# Reading an antibody interface on a DUF6984 protein

The target is a DUF6984 family protein from Flavobacteriaceae, or possibly one domain of it: MEAKRDLKIEEYQLLENMLKELKEYDFNLNELKVVDMLDGGMGSLYIVNALKTREERKMNKAIIEKQFYDVDDVPISVSINIDTDGNLFELDIWRVDFNPIINFPKYP

The starting binder is an antibody Fv: VH: QVQLQQSGAELVKPGASVKLSCKASGYTFAEYDMYWVKQRPGQGLEWIGEIKPQFGSTNFNEKFKSKATLTVDKSSSTAYMQLSSLTSEDSAVYYCTRDRPGKYWGQGTLVTVSA VL: DIQMTQSPASLSVSVGETVTITCRASENLSFLLAWYQQKQGKSPQLLVYAVDRLADGVPSRFSGSGSGTQYSLKINSLQSEDFGSYYCQHFHRLPYTFGGGTKLEIK

Modelled complex:
């Protein structure tokens, strides 16, 4: 059981900067609660919804994906996913060799 | 050492169901997705779907959404795939594989559907 | 779904030759492509991930390349243990589809 928590500063900054590239979406990141996904140390987050549990929600699609590089030059894929209601659902972080990330991705 | 041990071969009749297992060891089961892959004799690989053990949530290739049901038992570190309403098209080897990239694969389970 | 078109479907070659297998995607994959080797009766084994990174223990005669929609696996100086089937797979977005495969046979 992973507890709900507030976004860390670096998580907020990553989400905010990536979402600023999108014109058709306007999400309020203030007061978001997240749950750490158990994904082998990748840092992925489930984004809590006040009205529905995770079991009641269905993933729809990634609305943006960006490529980053860890300090050892291994690529990291970062996607922001929405559910079928159009609400933020996941921050999906994947280091492509599936080892734990060394540094959390920073938007340039 | 990561290992994925799959259940033994199955000989089943059309219209029946079968439940295949994939027991994981050598890593924390809940921390990685489990994928399932189909390979018909002499044919290529088809990605069936995935399950996230932390949440029990699944995603499927649409082709298999009504054919396959994916579950996990976290206490035994075992993933399951149930195949329903079997036909000869379901005769294949089925693999489990741990997340992306496909670094770790089970040994495969042969399912033969025969009248 | 992203369609992965792999070519050739089969190839007959001699030990010592250099071969190239290609995989075309119906949309841009970035770096999210892997290559697998499957020997008869065995599970697939990861050769290359992230387009051009060799998996642990894979000989340097294997190399991956590509970008956008076009990707290649190259085997320099083919060895007898390299015969078998080869598959590409993308991880760009669900579902994570495979190419149709390339069977590499001894001439």

Residues prefixed H: or L: belong to the binder's heavy or light chain, each numbered sequentially; unprefixed residues are the target's. The site spans a loop from Met37 to Gly40, helical Arg54, strands carrying Asp92 and Trp94, and a loop from Val96 to Asn99.

All structures and binding effects here are computed, not measured. Each candidate is compared with the template, the best design so far.

## The heavy loops and their light-chain neighbours

Consider H:A30T, H:F55L and L:Y49R. Do they raise, lower or preserve binding?

Prediction: They lower it sharply. In the template, H:Ala30 grazes Leu38, H:Phe55 in CDR-H2 rests on Met37 and Arg54, and framework L:Tyr49 covers Val96 and Asp97. The candidate has no reliable pose, perhaps because both aromatic surfaces are gone.

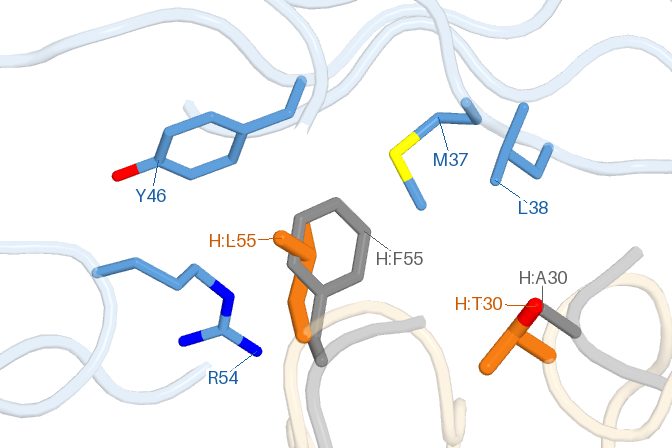
H:F55L and H:A30T near Met37, Leu38, Tyr46 and Arg54, with old side chains gray, new ones orange and target residues blue. These views use one predicted model apiece and draw its polar contacts as dashes; the description keeps to bonds found in a majority of the models.

Suppose we introduce H:E31I, H:R98V and L:L32V. What happens to binding?

Prediction: It decreases. In CDR-H1, H:Ile31 touches Asp39 but loses the glutamate's Leu38 packing and backbone hydrogen bond to Gly40. H:Val98 gives up a faint Phe98 contact, and the shorter L:Val32 keeps Trp94 but not Ser77. Elsewhere, L:Leu94 gains Met59 while H:Gln54 loses its bond to Glu2.

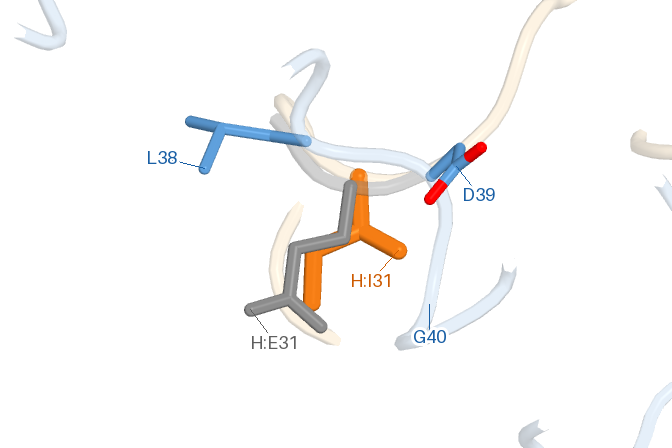
H:E31I beside Leu38, Asp39 and Gly40.

What do H:F55W, H:S57D and L:A50D do to affinity?

Prediction: They lower it greatly. The swaps enlarge the ring against Met37, replace a serine hydrogen-bonded to Arg54, and put a charge beside Val96. With no dependable pose, the contacts cannot identify the cause.

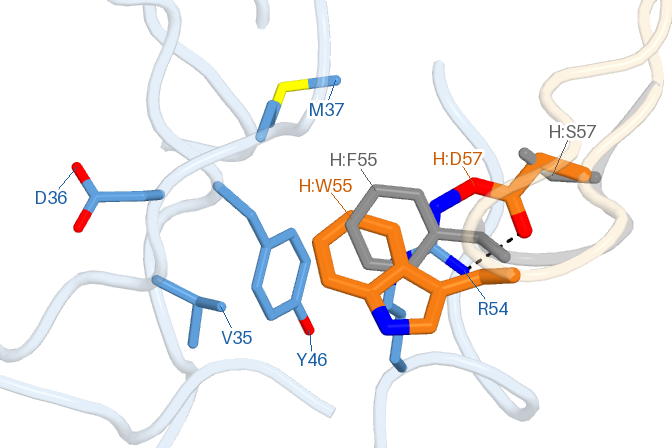
H:F55W and H:S57D with Val35, Asp36, Met37, Tyr46 and Arg54.

Would H:Y32R, H:F55M and H:R100T hurt binding?

Prediction: Yes, badly. H:Tyr32 lies against Gly40 and Phe98, while H:Arg100 in CDR-H3 forms a salt bridge with Asp92 and packs on Trp94. Threonine has neither that charge nor that reach, and methionine removes the ring over Met37. The candidate's placement is uncertain.

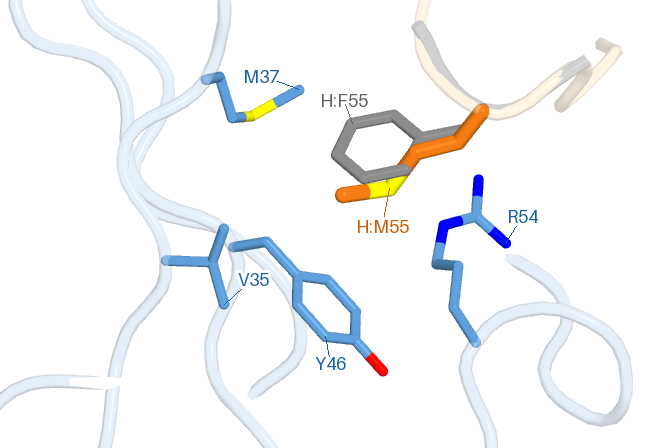
H:F55M near Val35, Met37, Tyr46 and Arg54.

Consider H:E31D, H:F55W and H:P101L. Does binding rise, fall or hold?

Prediction: It rises greatly, and this candidate becomes the template. H:Trp55 keeps Met37 and Arg54, extends to Tyr46 and Glu2, and hydrogen-bonds to Glu2, something phenylalanine's ring cannot do. H:Asp31 trades Leu38 packing for an added backbone bond to Asp39. H:Leu101 packs on Asp97, where proline only skimmed nearby residues.

Around them, H:Lys52 and H:Lys103 bond to the backbones of Leu38 and Asp97, respectively, and H:Arg100 reaches Phe98. H:Tyr32 loses Phe98, and H:Gln54 loses Glu2. The gain belongs to the swaps together.

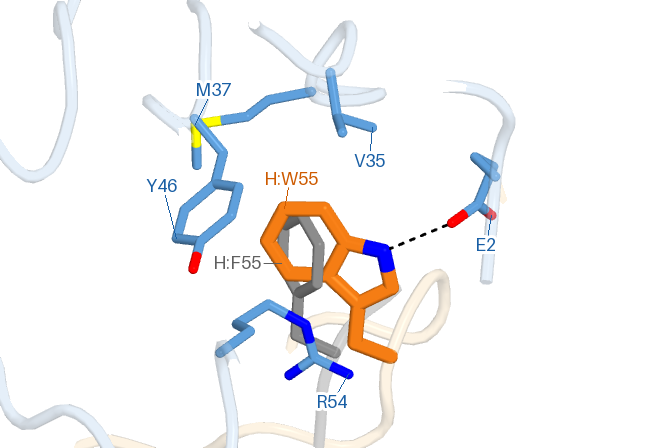
H:F55W among Glu2, Val35, Met37, Tyr46 and Arg54.

Now introduce H:D31I, H:W55Q and L:A50P. What happens to binding?

Prediction: It drops steeply, leaving no trustworthy pose. Glutamine can donate a hydrogen bond but lacks tryptophan's broad face for Met37 and Tyr46. Isoleucine may disturb the backbone pairing with Asp39 and Gly40, and proline may distort CDR-L2 beside Val96.

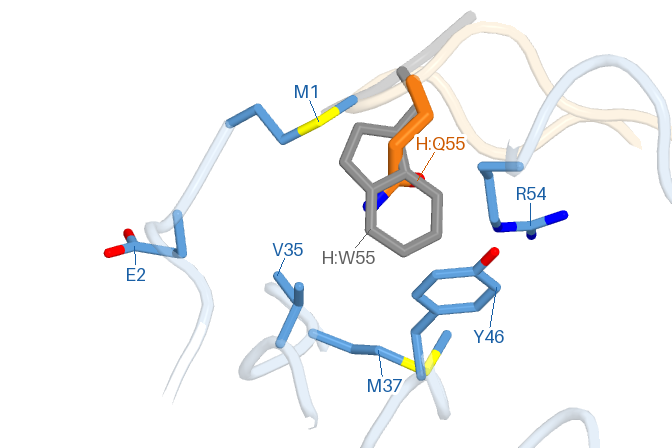
H:W55Q with Glu2, Met37, Tyr46 and Arg54.

## Around the strands and the Val96 loop

What do H:W55H, H:R100Y and L:F31A do to affinity?

Prediction: They lower it greatly. Histidine offers Met37 a smaller ring, and tyrosine cannot form the Asp92 salt bridge. In CDR-L1, alanine removes the ring that spans Gln67, Pro75, Ser77 and Val96. No clear pose emerges to separate these effects.

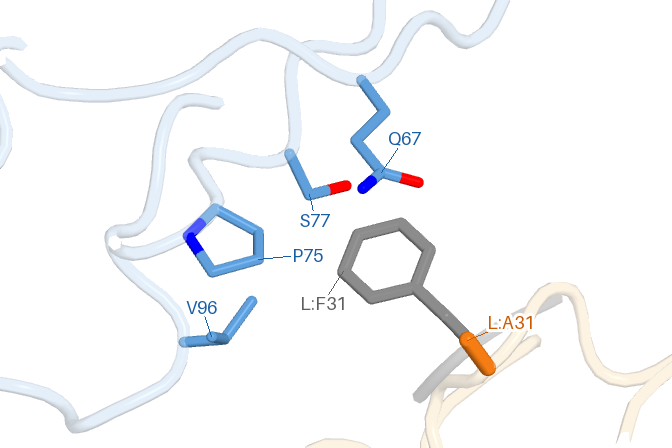
L:F31A, overlaid on the template's pose, with Gln67, Pro75, Ser77 and Val96.

Would H:D99G, L:F31G and L:A50D hurt binding?

Prediction: No, they help, and this candidate becomes the template. H:Gly99 only brushes Phe98, which the aspartate packed against, but H:Tyr32 regains that contact. L:Gly31 has no steady partner, and L:Asp50 touches Val96 as alanine did.

The contacts do not readily explain the gain; glycine may let the loops settle differently. The L:Phe31 ring appears dispensable here. With H:Trp55 and L:Asp50 both accepted, H:S57D becomes the suspect in their earlier combination, although the background differs.

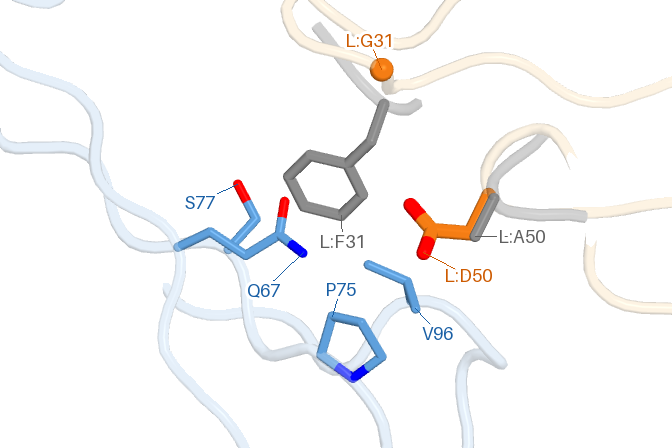
L:F31G and L:A50D near Gln67, Pro75, Ser77 and Val96.

## Between the Met37 loop and Trp94

Consider H:Q54L, H:W55K and L:R53I. Do they raise, lower or preserve binding?

Prediction: They lower it sharply, and the pose is unresolved. H:Gln54 hydrogen-bonds to the backbone of Asp36 and Leu38, and L:Arg53 to that of Asp73. Hydrocarbon side chains cannot replace those bonds. Lysine also exchanges a broad ring for a positive charge near Arg54.

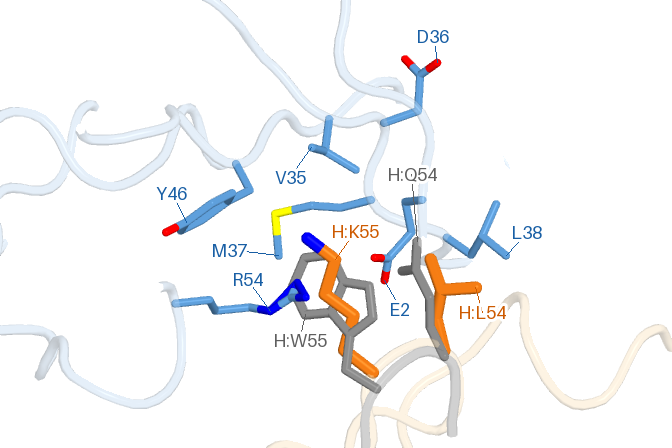
H:W55K and H:Q54L, overlaid on the template's pose, with Glu2, Asp36, Met37, Leu38 and Arg54.

Suppose we introduce H:D31T, L:L32I and L:D50N. What happens to binding?

Prediction: It decreases. H:Thr31 preserves the backbone bonds to Asp39 and Gly40, L:Asn50 still meets Val96, and L:Ile32 sits more firmly on Trp94 and Val96 than leucine did. However, H:Trp55 loses its bond to Glu2. That loss, or removing the aspartates' charge, may outweigh the added packing.

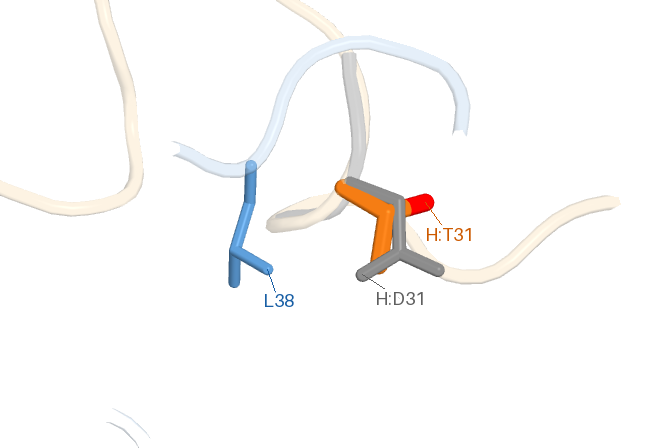
H:D31T beside Leu38.

What do H:R100N, H:L101Y and L:D50M do to affinity?

Prediction: They lower it greatly, with no convincing pose. Asparagine is neutral and probably too short to bridge Asp92, Trp94 and Phe98 as arginine does. Tyrosine adds bulk where H:Leu101 meets Asp97 and Phe98, and methionine lengthens the side chain facing Val96.

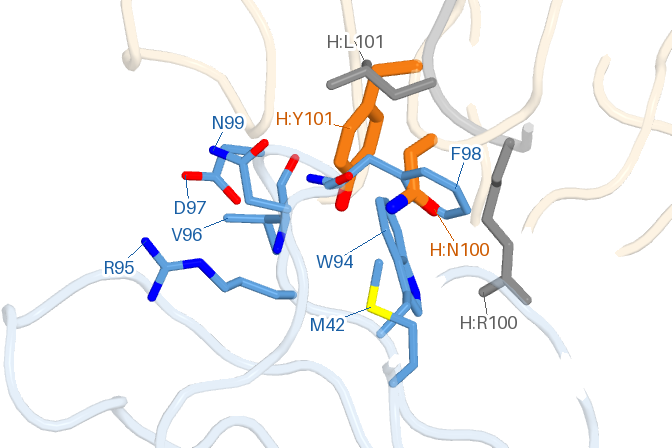
H:R100N and H:L101Y, overlaid on the template's pose, with Trp94, Val96, Asp97 and Phe98.

Would H:Q54I, L:R53P and L:F91Y hurt binding?

Prediction: Yes, severely. Neither isoleucine nor proline can supply the side-chain hydrogen bonds to Asp36, Leu38 or Asp73. In CDR-L3, tyrosine adds a hydroxyl to the ring packed against Trp94. Without a secure pose, its role is unknown.

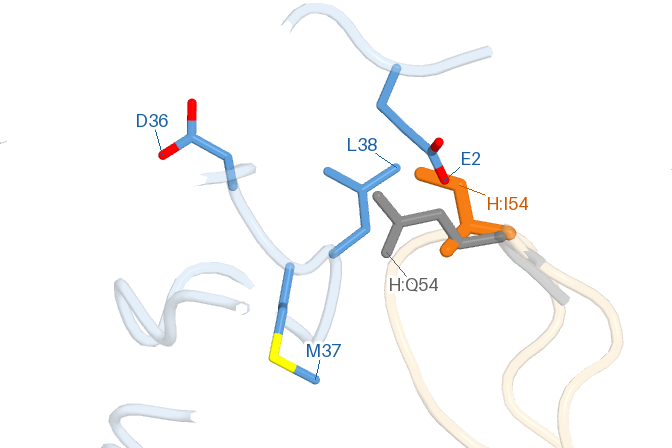
H:Q54I, overlaid on the template's pose, with Glu2, Asp36, Met37 and Leu38.

Consider H:Y32A, H:Q54S and L:F91Y. Does binding rise, fall or hold?

Prediction: It falls a long way, and the pose is doubtful. Serine is polar but probably too short to make glutamine's bonds, suggesting that reach matters too. Alanine strips away the ring against Gly40 and Phe98. The change facing Trp94 again cannot be judged alone.

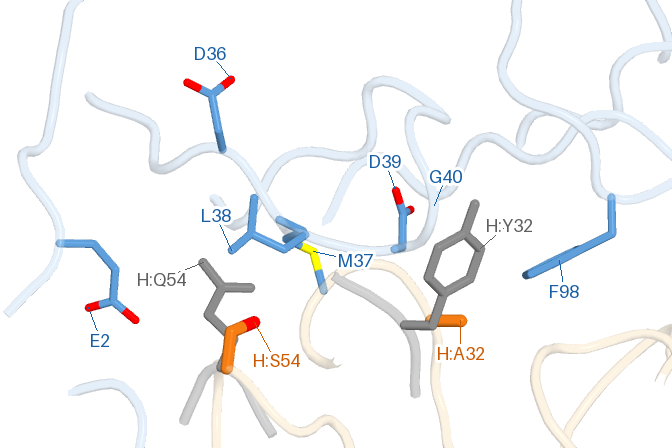
H:Q54S and H:Y32A, overlaid on the template's pose, with Asp36, Leu38, Gly40 and Phe98.

## The Asp39 and Asp97 flanks

Now introduce H:D31L, H:D33T and L:Y49W. What happens to binding?

Prediction: It decreases greatly. H:Leu31 keeps its backbone bonds and adds Leu38 packing. H:Thr33 bonds to Asp39, whereas aspartate only grazed Leu38. L:Trp49 adds Val74 to the tyrosine's partners, Val96 and Asp97. Meanwhile, H:Lys52 swaps its Leu38 bond for Met37 packing, and Pro75 contacts L:Asp50 instead of L:Arg53. These shifts do not clearly explain so large a drop: added contacts need not mean a better design.

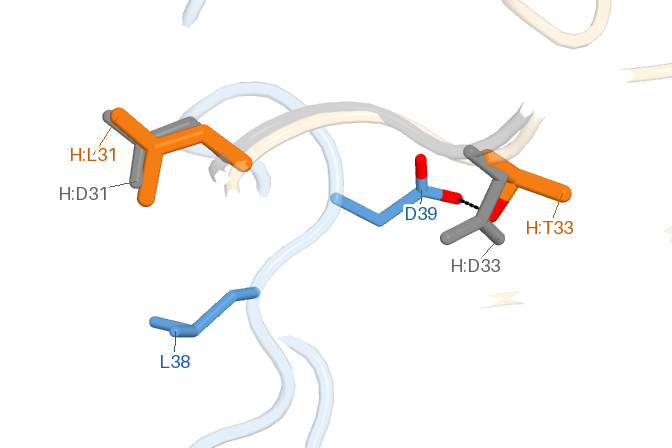
H:D31L and H:D33T beside Leu38 and Asp39.

What do H:Y32L, H:D33N and H:K52Y do to affinity?

Prediction: They lower it sharply, with no credible placement. Leucine lacks tyrosine's flat face for Gly40 and Phe98, and asparagine removes a charge near Leu38. A rigid tyrosine may be unable to copy the flexible lysine's bond to the Leu38 backbone.

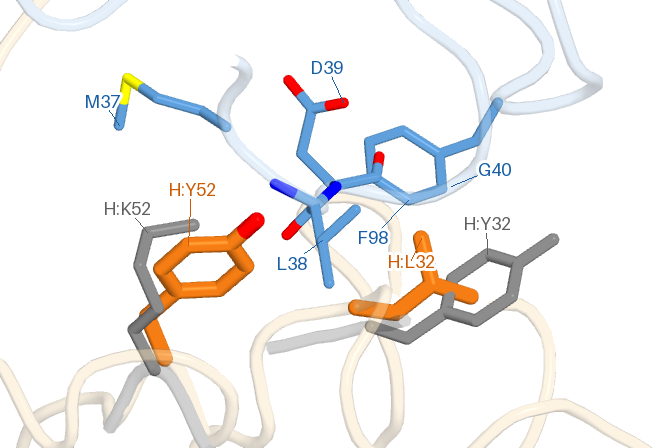
H:Y32L and H:K52Y, overlaid on the template's pose, with Met37, Leu38, Gly40 and Phe98.

Would H:Y32I, H:R100P and L:Y49W hurt binding?

Prediction: Yes, greatly, and the pose is uncertain. Proline eliminates the Asp92 salt bridge and may bend CDR-H3 away from Trp94. Isoleucine removes the ring facing Phe98, while tryptophan enlarges the one over Val96 and Asp97.

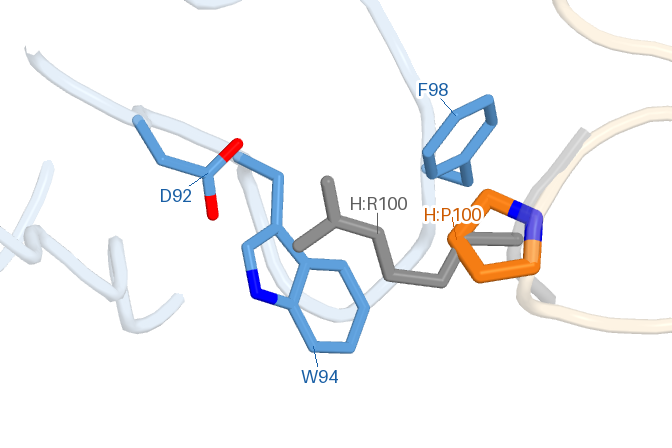
H:R100P, overlaid on the template's pose, with Asp92, Trp94 and Phe98.

Consider H:W55F, H:K103Y and L:D52S. Do they raise, lower or preserve binding?

Prediction: They lower it greatly. H:Phe55 packs on Val35, Met37 and Arg54 but loses Glu2 and Tyr46. H:Tyr103 merely skims Asp97, forfeiting lysine's bonds to that backbone and to Asn99. Neither the old nor the new residue at L:52 has a steady target partner. H:Lys52 also trades its Leu38 bond for Met37 packing, and L:Arg53 leaves Pro75. The lost hydrogen bonds plausibly contribute to the decline.

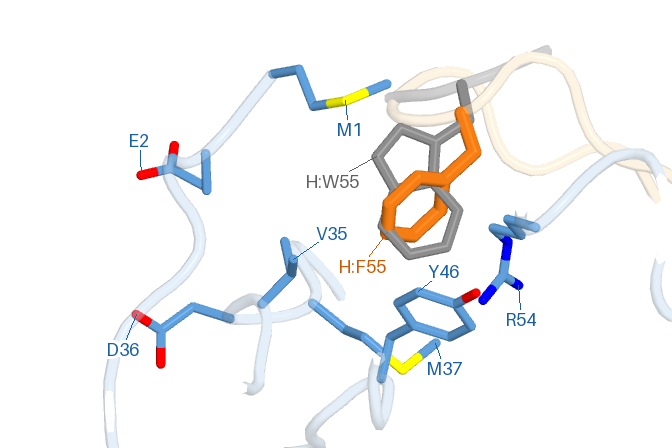
H:W55F with Glu2, Val35, Met37, Tyr46 and Arg54.

## What the target asks of a binder

The best design carries H:E31D, H:F55W, H:D99G, H:P101L, L:F31G and L:A50D. It is predicted to bind far better than the start, with a confidently modelled interface.

Its sequence is: VH: QVQLQQSGAELVKPGASVKLSCKASGYTFADYDMYWVKQRPGQGLEWIGEIKPQWGSTNFNEKFKSKATLTVDKSSSTAYMQLSSLTSEDSAVYYCTRGRLGKYWGQGTLVTVSA VL: DIQMTQSPASLSVSVGETVTITCRASENLSGLLAWYQQKQGKSPQLLVYDVDRLADGVPSRFSGSGSGTQYSLKINSLQSEDFGSYYCQHFHRLPYTFGGGTKLEIK

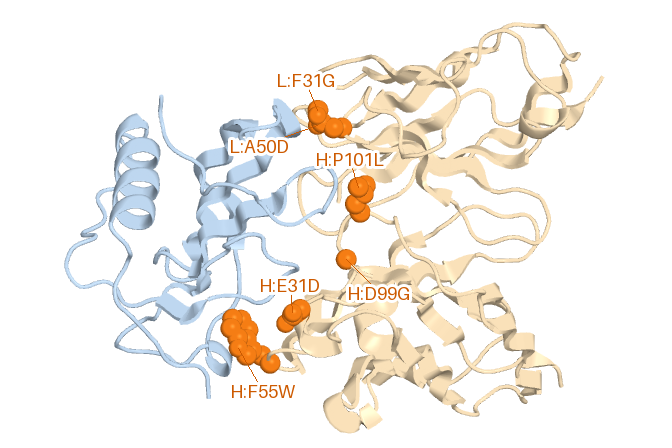
The final complex, with the target pale blue, the binder pale orange and changed side chains as orange spheres.

Because swaps come in groups, preferences at single positions are inferences. Around Met37, the predictions favor a broad aromatic donor, H:Trp55, reaching Glu2, Tyr46 and Arg54. They also favor long polar side chains, H:Gln54 and H:Lys52, bonding to exposed backbone, with H:Asp31 pairing along Asp39 and Gly40 and the H:Tyr32 ring against Phe98.

Across the strands and the Val96 loop, they favor a long, positive H:Arg100 for Asp92 and Trp94, aliphatic H:Leu101 on Asp97 and Phe98, and H:Lys103 as a donor to Asp97 and Asn99. The light chain contributes L:Phe91 on Trp94, L:Tyr49 and L:Asp50 on Val96, L:Arg53 at Asp73 and L:His92 bonded to Glu65. Glycine is accommodated at H:99 and L:31.

The predictions argue against replacing H:Arg100, shrinking the rings at H:32 or H:55, and exchanging the polar residues at H:31, H:54 or L:53 for hydrophobic ones, even where doing so adds packing.